Mutating a minibinder against an ACT domain-containing protein

The target is an ACT domain-containing protein from Candidatus Lokiarchaeota archaeon.

Target sequence: MLTQLSIYLKNRPGQLARFATLLVENDIEIRAITVAENEEYGLILLLVDKPDKCIKLLEEKDHIYSITKVIAVKVLSDEGHTKGLLKISKVLGENNVNIEYMYSTLVKDESLLILRVNDNEMAMEVLKENNFLLEEREKI

Starting binder sequence: SNPGTAKEAYERMIAIIEMDLLIAAQKRLLRKYADPDGSPRLARFLRKFIIEFNAKNKASFAKYGVDTTESEALLKEILAQ

Backbone model:
């Protein structure tokens, strides 16, 4: 499982650039990022190569953030990404695991998705049995 | 998929992340006010509010896989003092 950081940012010009600058200055590489927002603020969902270092920075800067465990899956492309996603959704659903949300990665292998599920232990077991998990050497 | 499904999925993601942030904030508040020497009335009120909030939202936390384990353990530890 991987560590997602969920980070509150003020909805102001330049806030994402300022945050990205902080990561660059500290030699932290973004592996996946997505932005969600409501009327007054932005939420960043973030995977980085050095999560413990990033957490220390968020604490030092007094950022509002949370930690969530998420799962990286391979969407096998031999039949197309849509069919791959359908297979993942079906096998999880048959085992009473719900996909709450998903997002893509910046990793060069475009067959990767990040999943948040409601039962990580069951999801990991089912996904491993069906060969949807990254191998150890394919780490994000 | 249809346009209503995409909007619903986005709003659900935001709501789940907001619950995660609220649980993280509970841990921070519980640690800040663990010793009621400075503000005993506020500390008791915050603890009561957190207990009631978690009880009210227990089904939602379970449904969406929001991890409340550390917050609930900290609350139990503080209440045992």
């Amino acid at each position: 499982m991987l560590t997602q950081l969920s980070i509150y940012l003020k909805n102001r010009p330049g806030q994402l650039a300022r945050f990205a600058t902080l990561l660059v200055e500290n030699d932290i590489e973004i592996r996946a990022i997505t932005v969600a927002e409501n009327e007054e603020y932005g939420l960043i969902l973030l995977l980085v190569d050095k999560p413990d270092k990033c957490i220390k920075l968020l604490e030092e800067k007094d950022h509002i953030y949370s930690i969530t465990k998420v799962i990286a899956v391979k969407v096998l492309s031999d039949e197309g990404h849509t069919k791959g996603l359908l297979k993942i959704s079906k096998v999880l659903g048959e085992n009473n695991v719900n996909i709450e949300y998903m997002y893509s990665t910046l990793v060069k292998d475009e067959s990767l998705l990040i999943l948040r599920v409601n039962d990580n232990e069951m999801a990991m077991e089912v996904l491993k049995e069906n060969n949807f998990l990254l191998e150890e050497r394919e780490k994000i | 998929s249809n346009p209503g499904t995409a909007k619903e999925a986005y709003e659900r993601m935001i709501a789940i992340i907001e619950m995660d942030l609220l649980i993280a904030a509970q841990k921070r508040l519980l640690r800040k006010y663990a010793d009621p020497d400075g503000s005993p009335r506020l500390a008791r009120f915050l603890r009561k509010f957190i207990i009631e909030f978690n009880a009210k939202n227990k089904a939602s936390f379970a449904k969406y896989g929001v991890d409340t384990t550390e917050s609930e353990a900290l609350l139990k530890e503080i209440l045992a003092q």

All structures and binding effects described here are computed predictions, and none should be taken as an experimental measurement.

We begin with F45Y, in the binder's second helix. One would expect this variant to bind about as tightly as the starting design. Neither phenylalanine nor tyrosine makes steady contact with the target here, so the added hydroxyl has no evident partner. The starting design remains the best design so far.

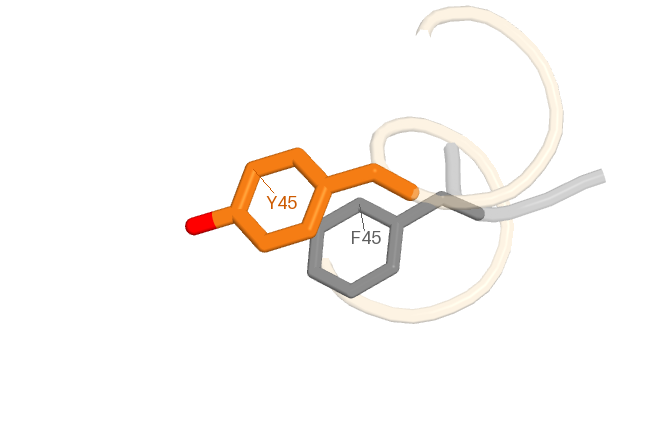
F45Y, with the old side chain gray and the new one orange; target residues, blue in the close-ups, are too distant to be drawn here. In every panel, a dashed line is a polar contact in that particular model; a bond that most other predictions lack is treated as absent in the text.

Once D20R and L21F are introduced together in the first helix, the interaction is predicted to weaken. Binder D20 hydrogen-bonds to target T68 and forms a salt bridge with target R116, while L21 rests against target I64 and Y65. The variant cannot be placed on the target with confidence. Arginine could repel R116 and phenylalanine could crowd its neighbours, but we cannot separate the two effects. Neither mutation is kept.

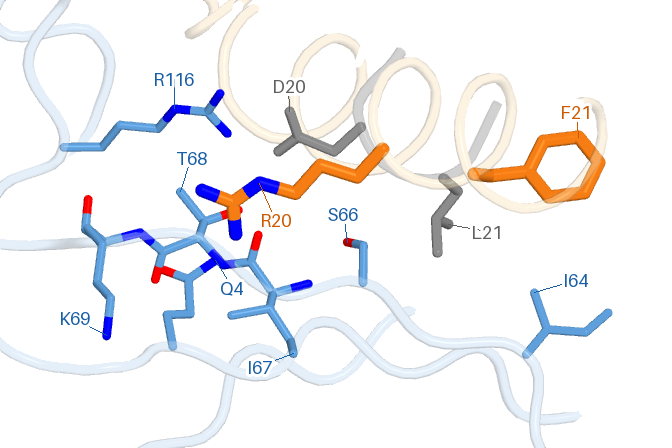
D20R and L21F, laid onto the earlier design's pose, near target I64, S66, T68 and R116.

The pair I17V and D20N also seems, in the predictions, to hurt binding. Binder I17, in the first helix, lies against a hydrophobic patch formed by target L43, L45 and Y101. Valine shortens that side chain, and asparagine removes the charge facing R116. With no reliable pose, the cause could be either or both, and both are discarded.

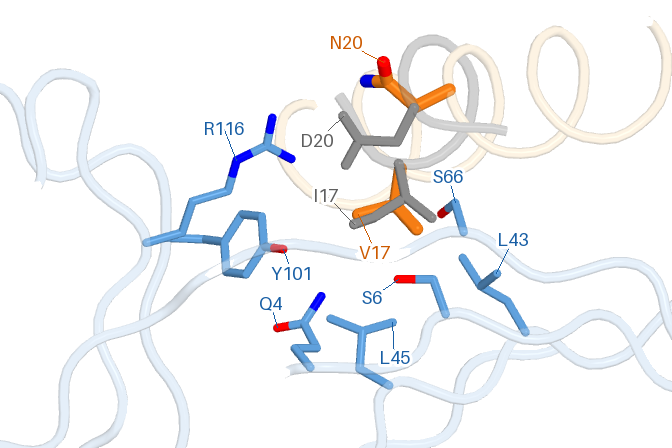
I17V and D20N, with target L43, L45, Y101 and R116.

The next step is D20A alone, and its predicted affinity is lower than that of the best design so far. Alanine can offer neither a hydrogen bond to target T68 nor a charge to R116, and the binder's position becomes uncertain. This suggests that the aspartate's polar contacts help to hold the helix in place. D20 stays.

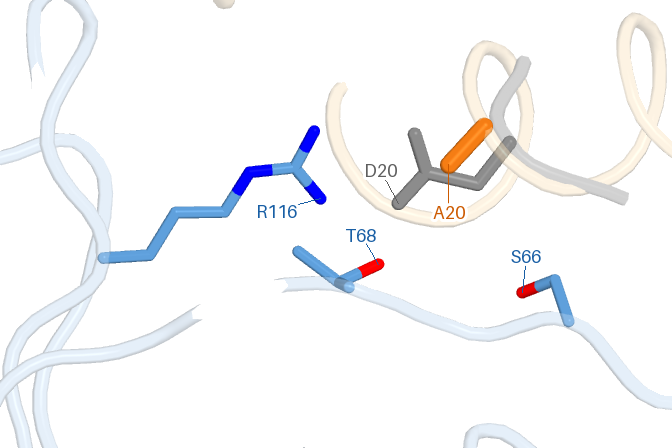
D20A, laid onto the earlier design's pose, with target S66, T68 and R116.

The sequence containing M13I and D20L is predicted to bind more loosely. Binder M13, in the first helix, reaches target L45 and Y101. Isoleucine is shorter and branches close to the backbone, while leucine at position 20 would put a hydrocarbon beside the charged R116. No dependable pose emerges to tell these possible costs apart, and the pair is dropped.

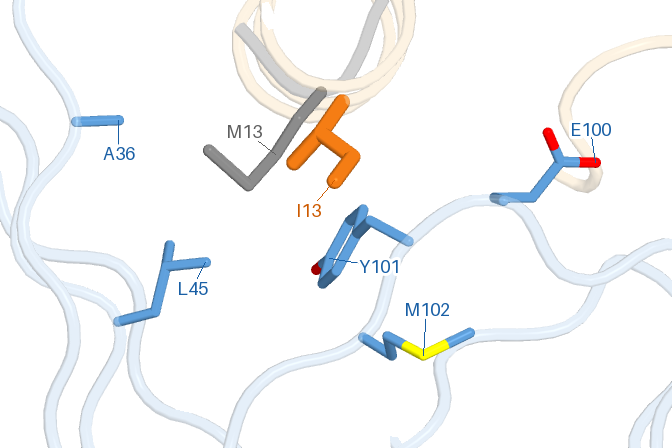
M13I, laid onto the earlier design's pose, with target A36, L45 and Y101.

One would expect L21E to bind more weakly than the best design so far. The leucine covers target I64 and Y65, and the glutamate variant has no well-defined placement. A plausible reason is that a carboxylate gives up favorable contact with water when pressed against a largely nonpolar surface. We keep L21.

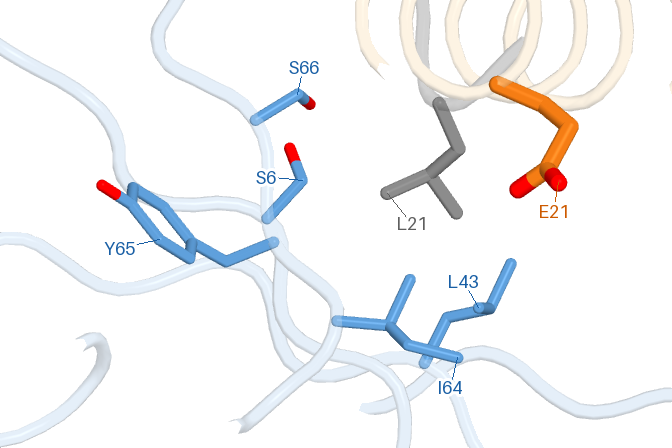
L21E, laid onto the earlier design's pose, with target S6, L43, I64 and Y65.

With I16A in the first helix, the modelled interaction weakens. Binder I16 nestles against target E100, Y101 and R116; even charged residues have hydrocarbon stretches that can support such packing. Alanine probably cannot reach far enough to fill this space, although the resulting pose is too uncertain to show it. The isoleucine is retained.

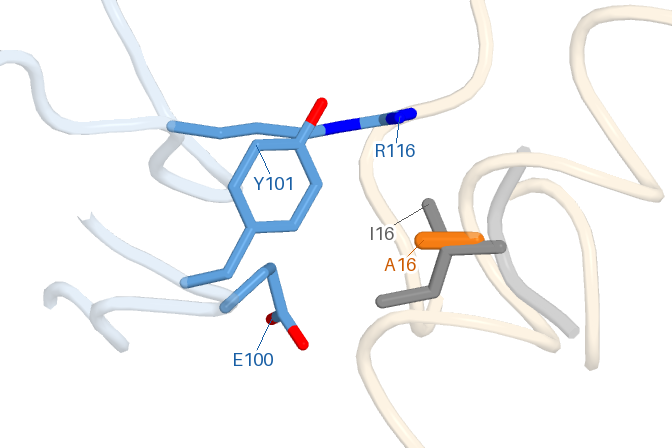
I16A, with target E100, Y101 and R116.

Y64H, in the binder's second helix, seems to matter little for predicted binding. The tyrosine only grazes target E100, R116 and N118, whereas the histidine hydrogen-bonds to E100. A new hydrogen bond need not be a net gain, perhaps because both partners could otherwise bond to water. The mutation is not carried forward.

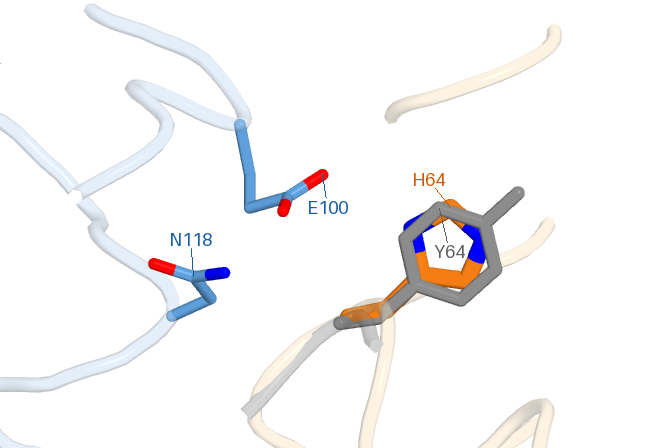
Y64H, with target E100 and N118.

For R12M, in the first helix, the computed affinity is similar to that of the best design so far. Binder R12 forms a salt bridge with target E100, and methionine makes no lasting contact in its place. That bridge appears to contribute little, as is common for charge pairs open to solvent. With nothing gained, R12 stays.

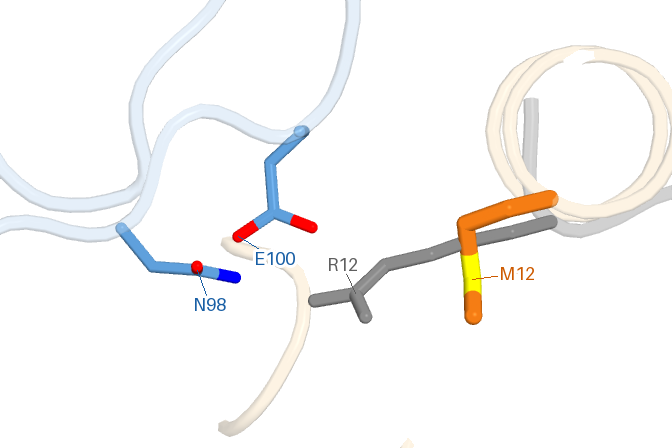
R12M, with target N98 and E100.

The sequence containing R12T is predicted to bind with roughly unchanged tightness. The bridge to target E100 disappears again, and neighbouring binder M13 also loses its contact with target L45. A long nonpolar residue and a short polar one are thus both tolerated at position 12, which supports a minor role for the arginine. The design is left as it is.

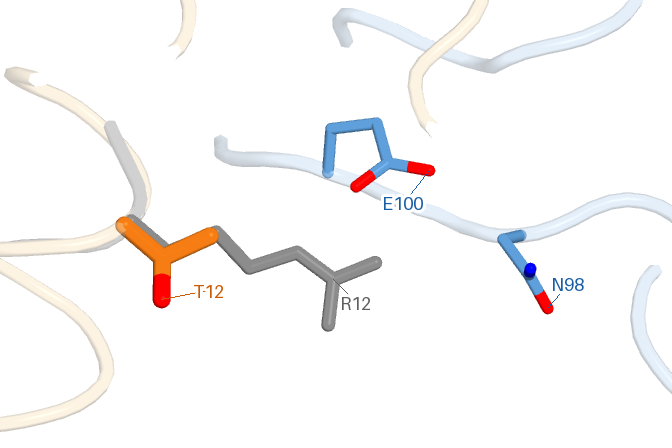
R12T, with target N98 and E100.

One would expect D20N, now made on its own, to bind more weakly. Asparagine is nearly the size of aspartate and could still hydrogen-bond to target T68, but it cannot form the salt bridge with R116. The variant has no trustworthy pose, so preserving the shape is evidently not enough. This mutation could by itself account for the earlier result with I17V and D20N, and it is set aside.

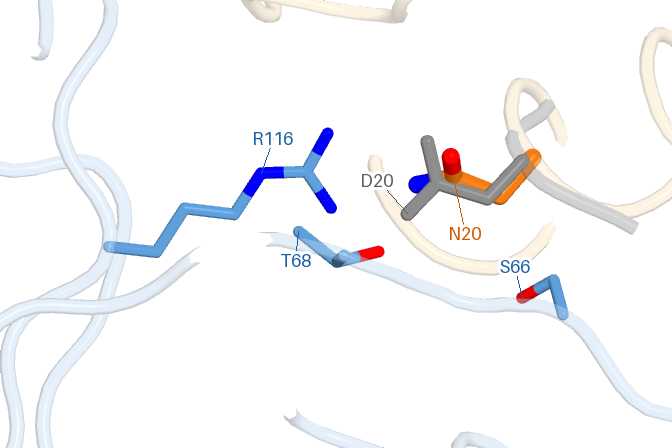
D20N, laid onto the earlier design's pose, with target S66, T68 and R116.

Once D20I and Y64F are introduced, the interaction is predicted to weaken. Isoleucine removes the polar group that meets target T68 and R116, and phenylalanine removes the hydroxyl from a ring that only skims the target. The binder's placement is again unresolved. The earlier single mutations make position 20 the likelier cause, though this step does not isolate it. Neither is adopted.

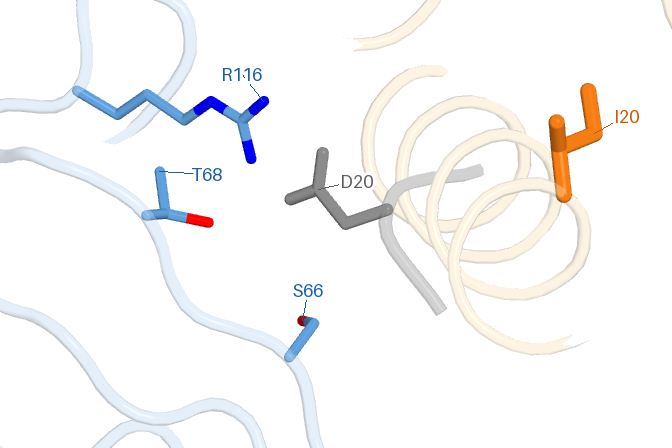
D20I, laid onto the earlier design's pose, with target S66, T68 and R116.

M13L seems to hurt binding in the predictions. Leucine is hydrophobic and close to methionine in size, yet the fit against target L45 and Y101 gives way to an uncertain pose. We can infer that this site prefers a long, flexible, unbranched side chain, which is also consistent with the variant that carried M13I. M13 remains.

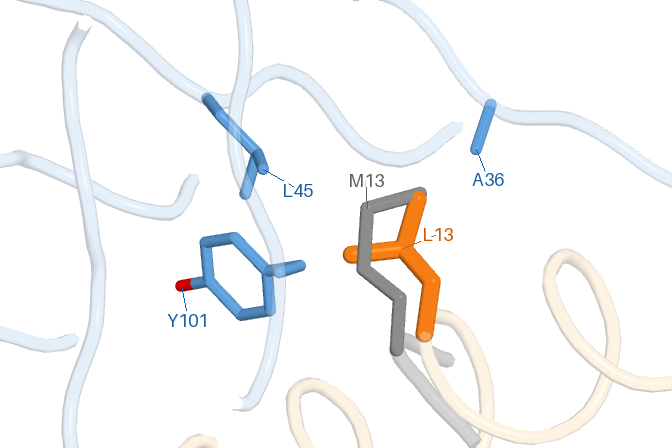
M13L, with target A36, L45 and Y101.

For I17V combined with D20Q, the predicted affinity is about the same as for the best design so far. Valine offers less bulk to target L43, L45 and Y101, and glutamine offers no charge to R116. Its longer reach might allow hydrogen bonds that asparagine cannot make, but the pose is unreliable and the contacts do not explain the result. The pair is not kept, though it cautions us against calling the charge at position 20 indispensable.

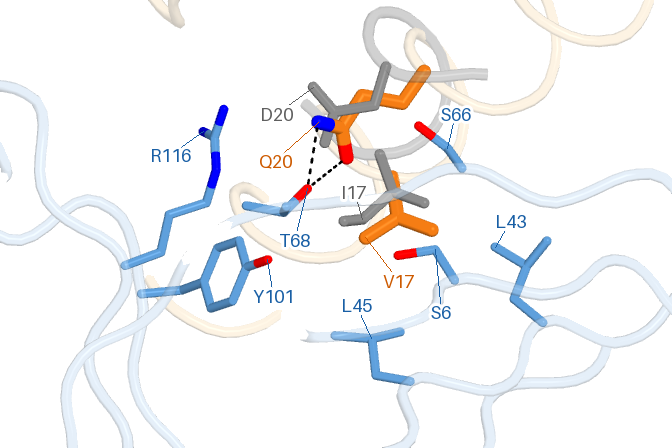
I17V and D20Q, with target L43, L45, T68, Y101 and R116.

The sequence containing I16A and Y64F is predicted to bind more loosely. Binder I16 packs against target E100, Y101 and R116, while Y64 brushes the same region, and the variant settles into no clear pose. Since I16A alone has a similar effect, we need not blame Y64F; we learn only that it does not make up for the loss. The starting design is still the best design so far.

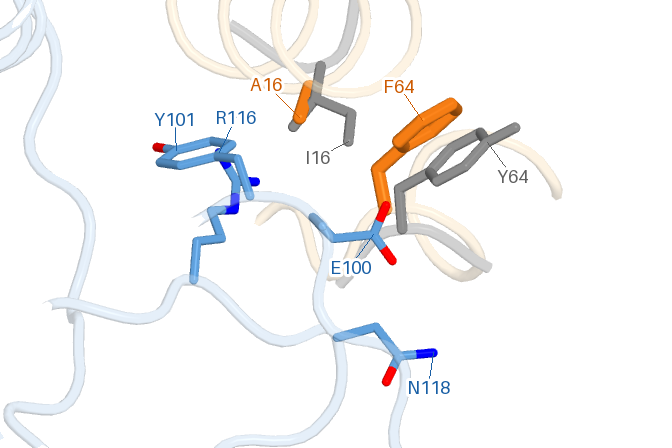
I16A and Y64F, with target E100, Y101, R116 and N118.

One would expect the variant with P3F and I17T to bind more tightly. Binder P3, in the N-terminal loop, has no steady target contact, but F3 lies against target I99 and M102. T17 still touches target L43 while giving up L45 and Y101. Elsewhere, binder R12 gains a hydrogen bond to the backbone of target E100, I16 loses contact with R116, and R28 loses its salt bridge with target D62. The new hydrophobic contact of F3 is a plausible source of the gain, but neither mutation is tested alone. Both are carried forward in the new best design so far.

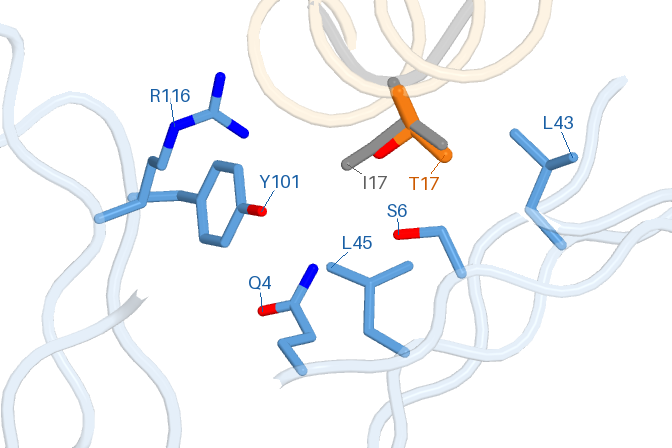
I17T, with target S6, L43, L45 and Y101.

With D37N added in a binder loop, the modelled interaction stays much the same. Neither aspartate nor asparagine engages the target steadily, so removing this charge has no obvious consequence at the interface. We continue with P3F and I17T only.

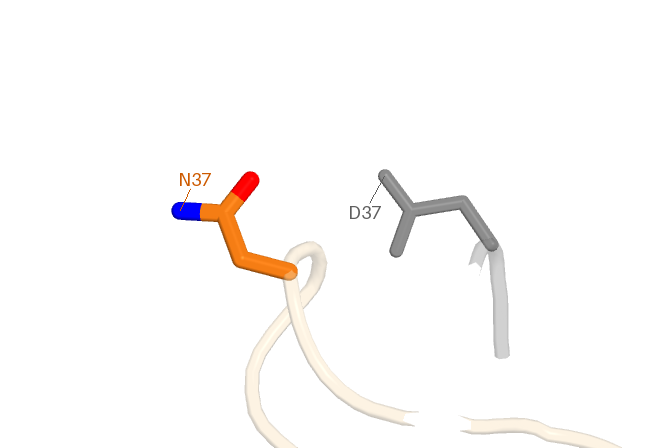
D37N, with the old binder laid onto the new pose and no target residue near enough to be drawn.

E72D, in the binder's third helix, seems to help predicted binding greatly. Neither side chain has a steady target contact, so the residue's own contacts do not explain the gain. The changes appear elsewhere: binder M13 now touches target T34, I16 regains R116, and L21 reaches target S6, while the R12 salt bridge and the Y64 contact with target E100 are lost. The first helix may be seated a little differently, but how the mutation would cause this is unclear. E72D joins the best design so far.

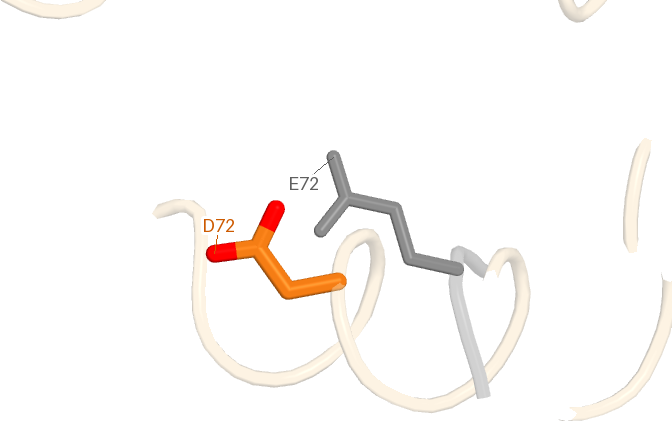
E72D, with the old binder laid onto the new pose and no target residue near enough to be drawn.

For I14V together with S39D, the predicted affinity is far lower. Binder I14, in the first helix, packs against target A36, whereas the shorter valine only skims A36 and L43. Position 39, in a loop, has no steady target contact before or after. Binder L42 also loses its contact with target D62, and binder S1 gains one with target I99. Looser packing at position 14 is a reasonable explanation, but an indirect effect of the new charge cannot be excluded. Both mutations are rejected.

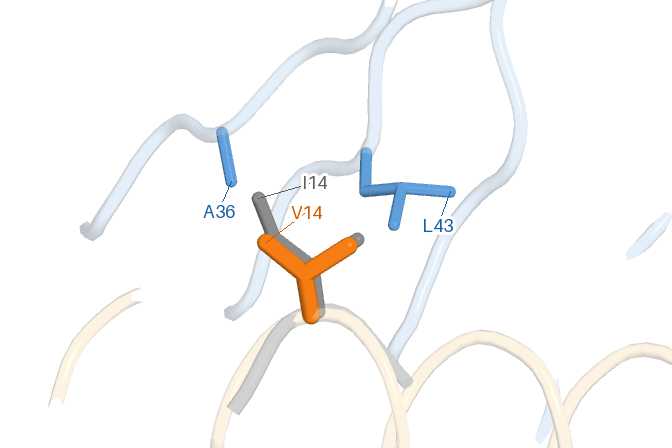
I14V, with target A36 and L43.

The best design overall carries P3F, I17T and E72D. It is predicted to bind far better than the starting design, and its interface is modelled with confidence.

Final binder sequence: SNFGTAKEAYERMIAITEMDLLIAAQKRLLRKYADPDGSPRLARFLRKFIIEFNAKNKASFAKYGVDTTESDALLKEILAQ

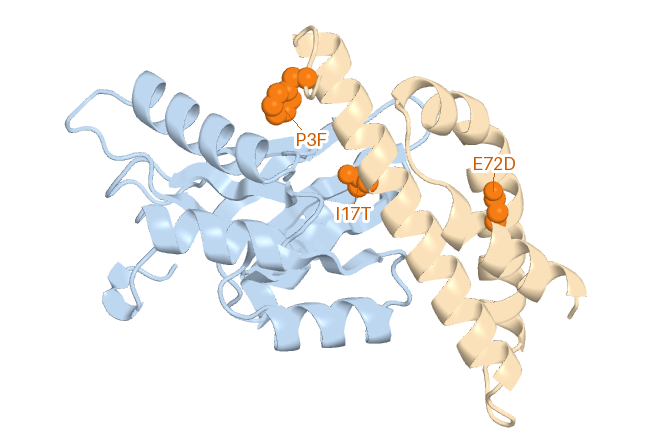
The whole final complex, with the target pale blue, the binder pale orange and the side chains that differ from the start as orange spheres.

What the predictions favor against this target is a first helix that lays nonpolar side chains across the target's strands. They prefer methionine at 13 against target T34, L45 and Y101, isoleucine at 16 against E100, Y101 and R116, and leucine at 21 against S6, I64 and Y65. Isoleucine at 14, over target A36, is probably worth keeping too. Position 17 accepts threonine against L43 and L45, at least alongside a phenylalanine at 3 that reaches target M102. Aspartate at 20, facing target T68 and R116, is the best-supported polar contact; only glutamine, paired with I17V, matches it in predicted binding, and without a reliable pose. Aspartate is also favored at 72, for reasons that remain unclear.

Other contacts in the final model are not directly tested on that design. Binder Y10 meets target A36, A24 meets S66, E18 and N57 hydrogen-bond to Y41, R28 pairs with E59 and D62, and K56 pairs with E40. From the second helix, L42 rests on target D62, and the rings of F45, F49 and F53 together cover target I64, Y8 and Y41.

The predictions argue against branching at 13, truncation at 16, a negative charge at 21, most replacements of D20, and the combination of I14V with S39D. The single mutations tried at binder positions 12, 37, 45 and 64 make little predicted difference, so a close fit along the first helix appears to matter more than polar contacts around its edge.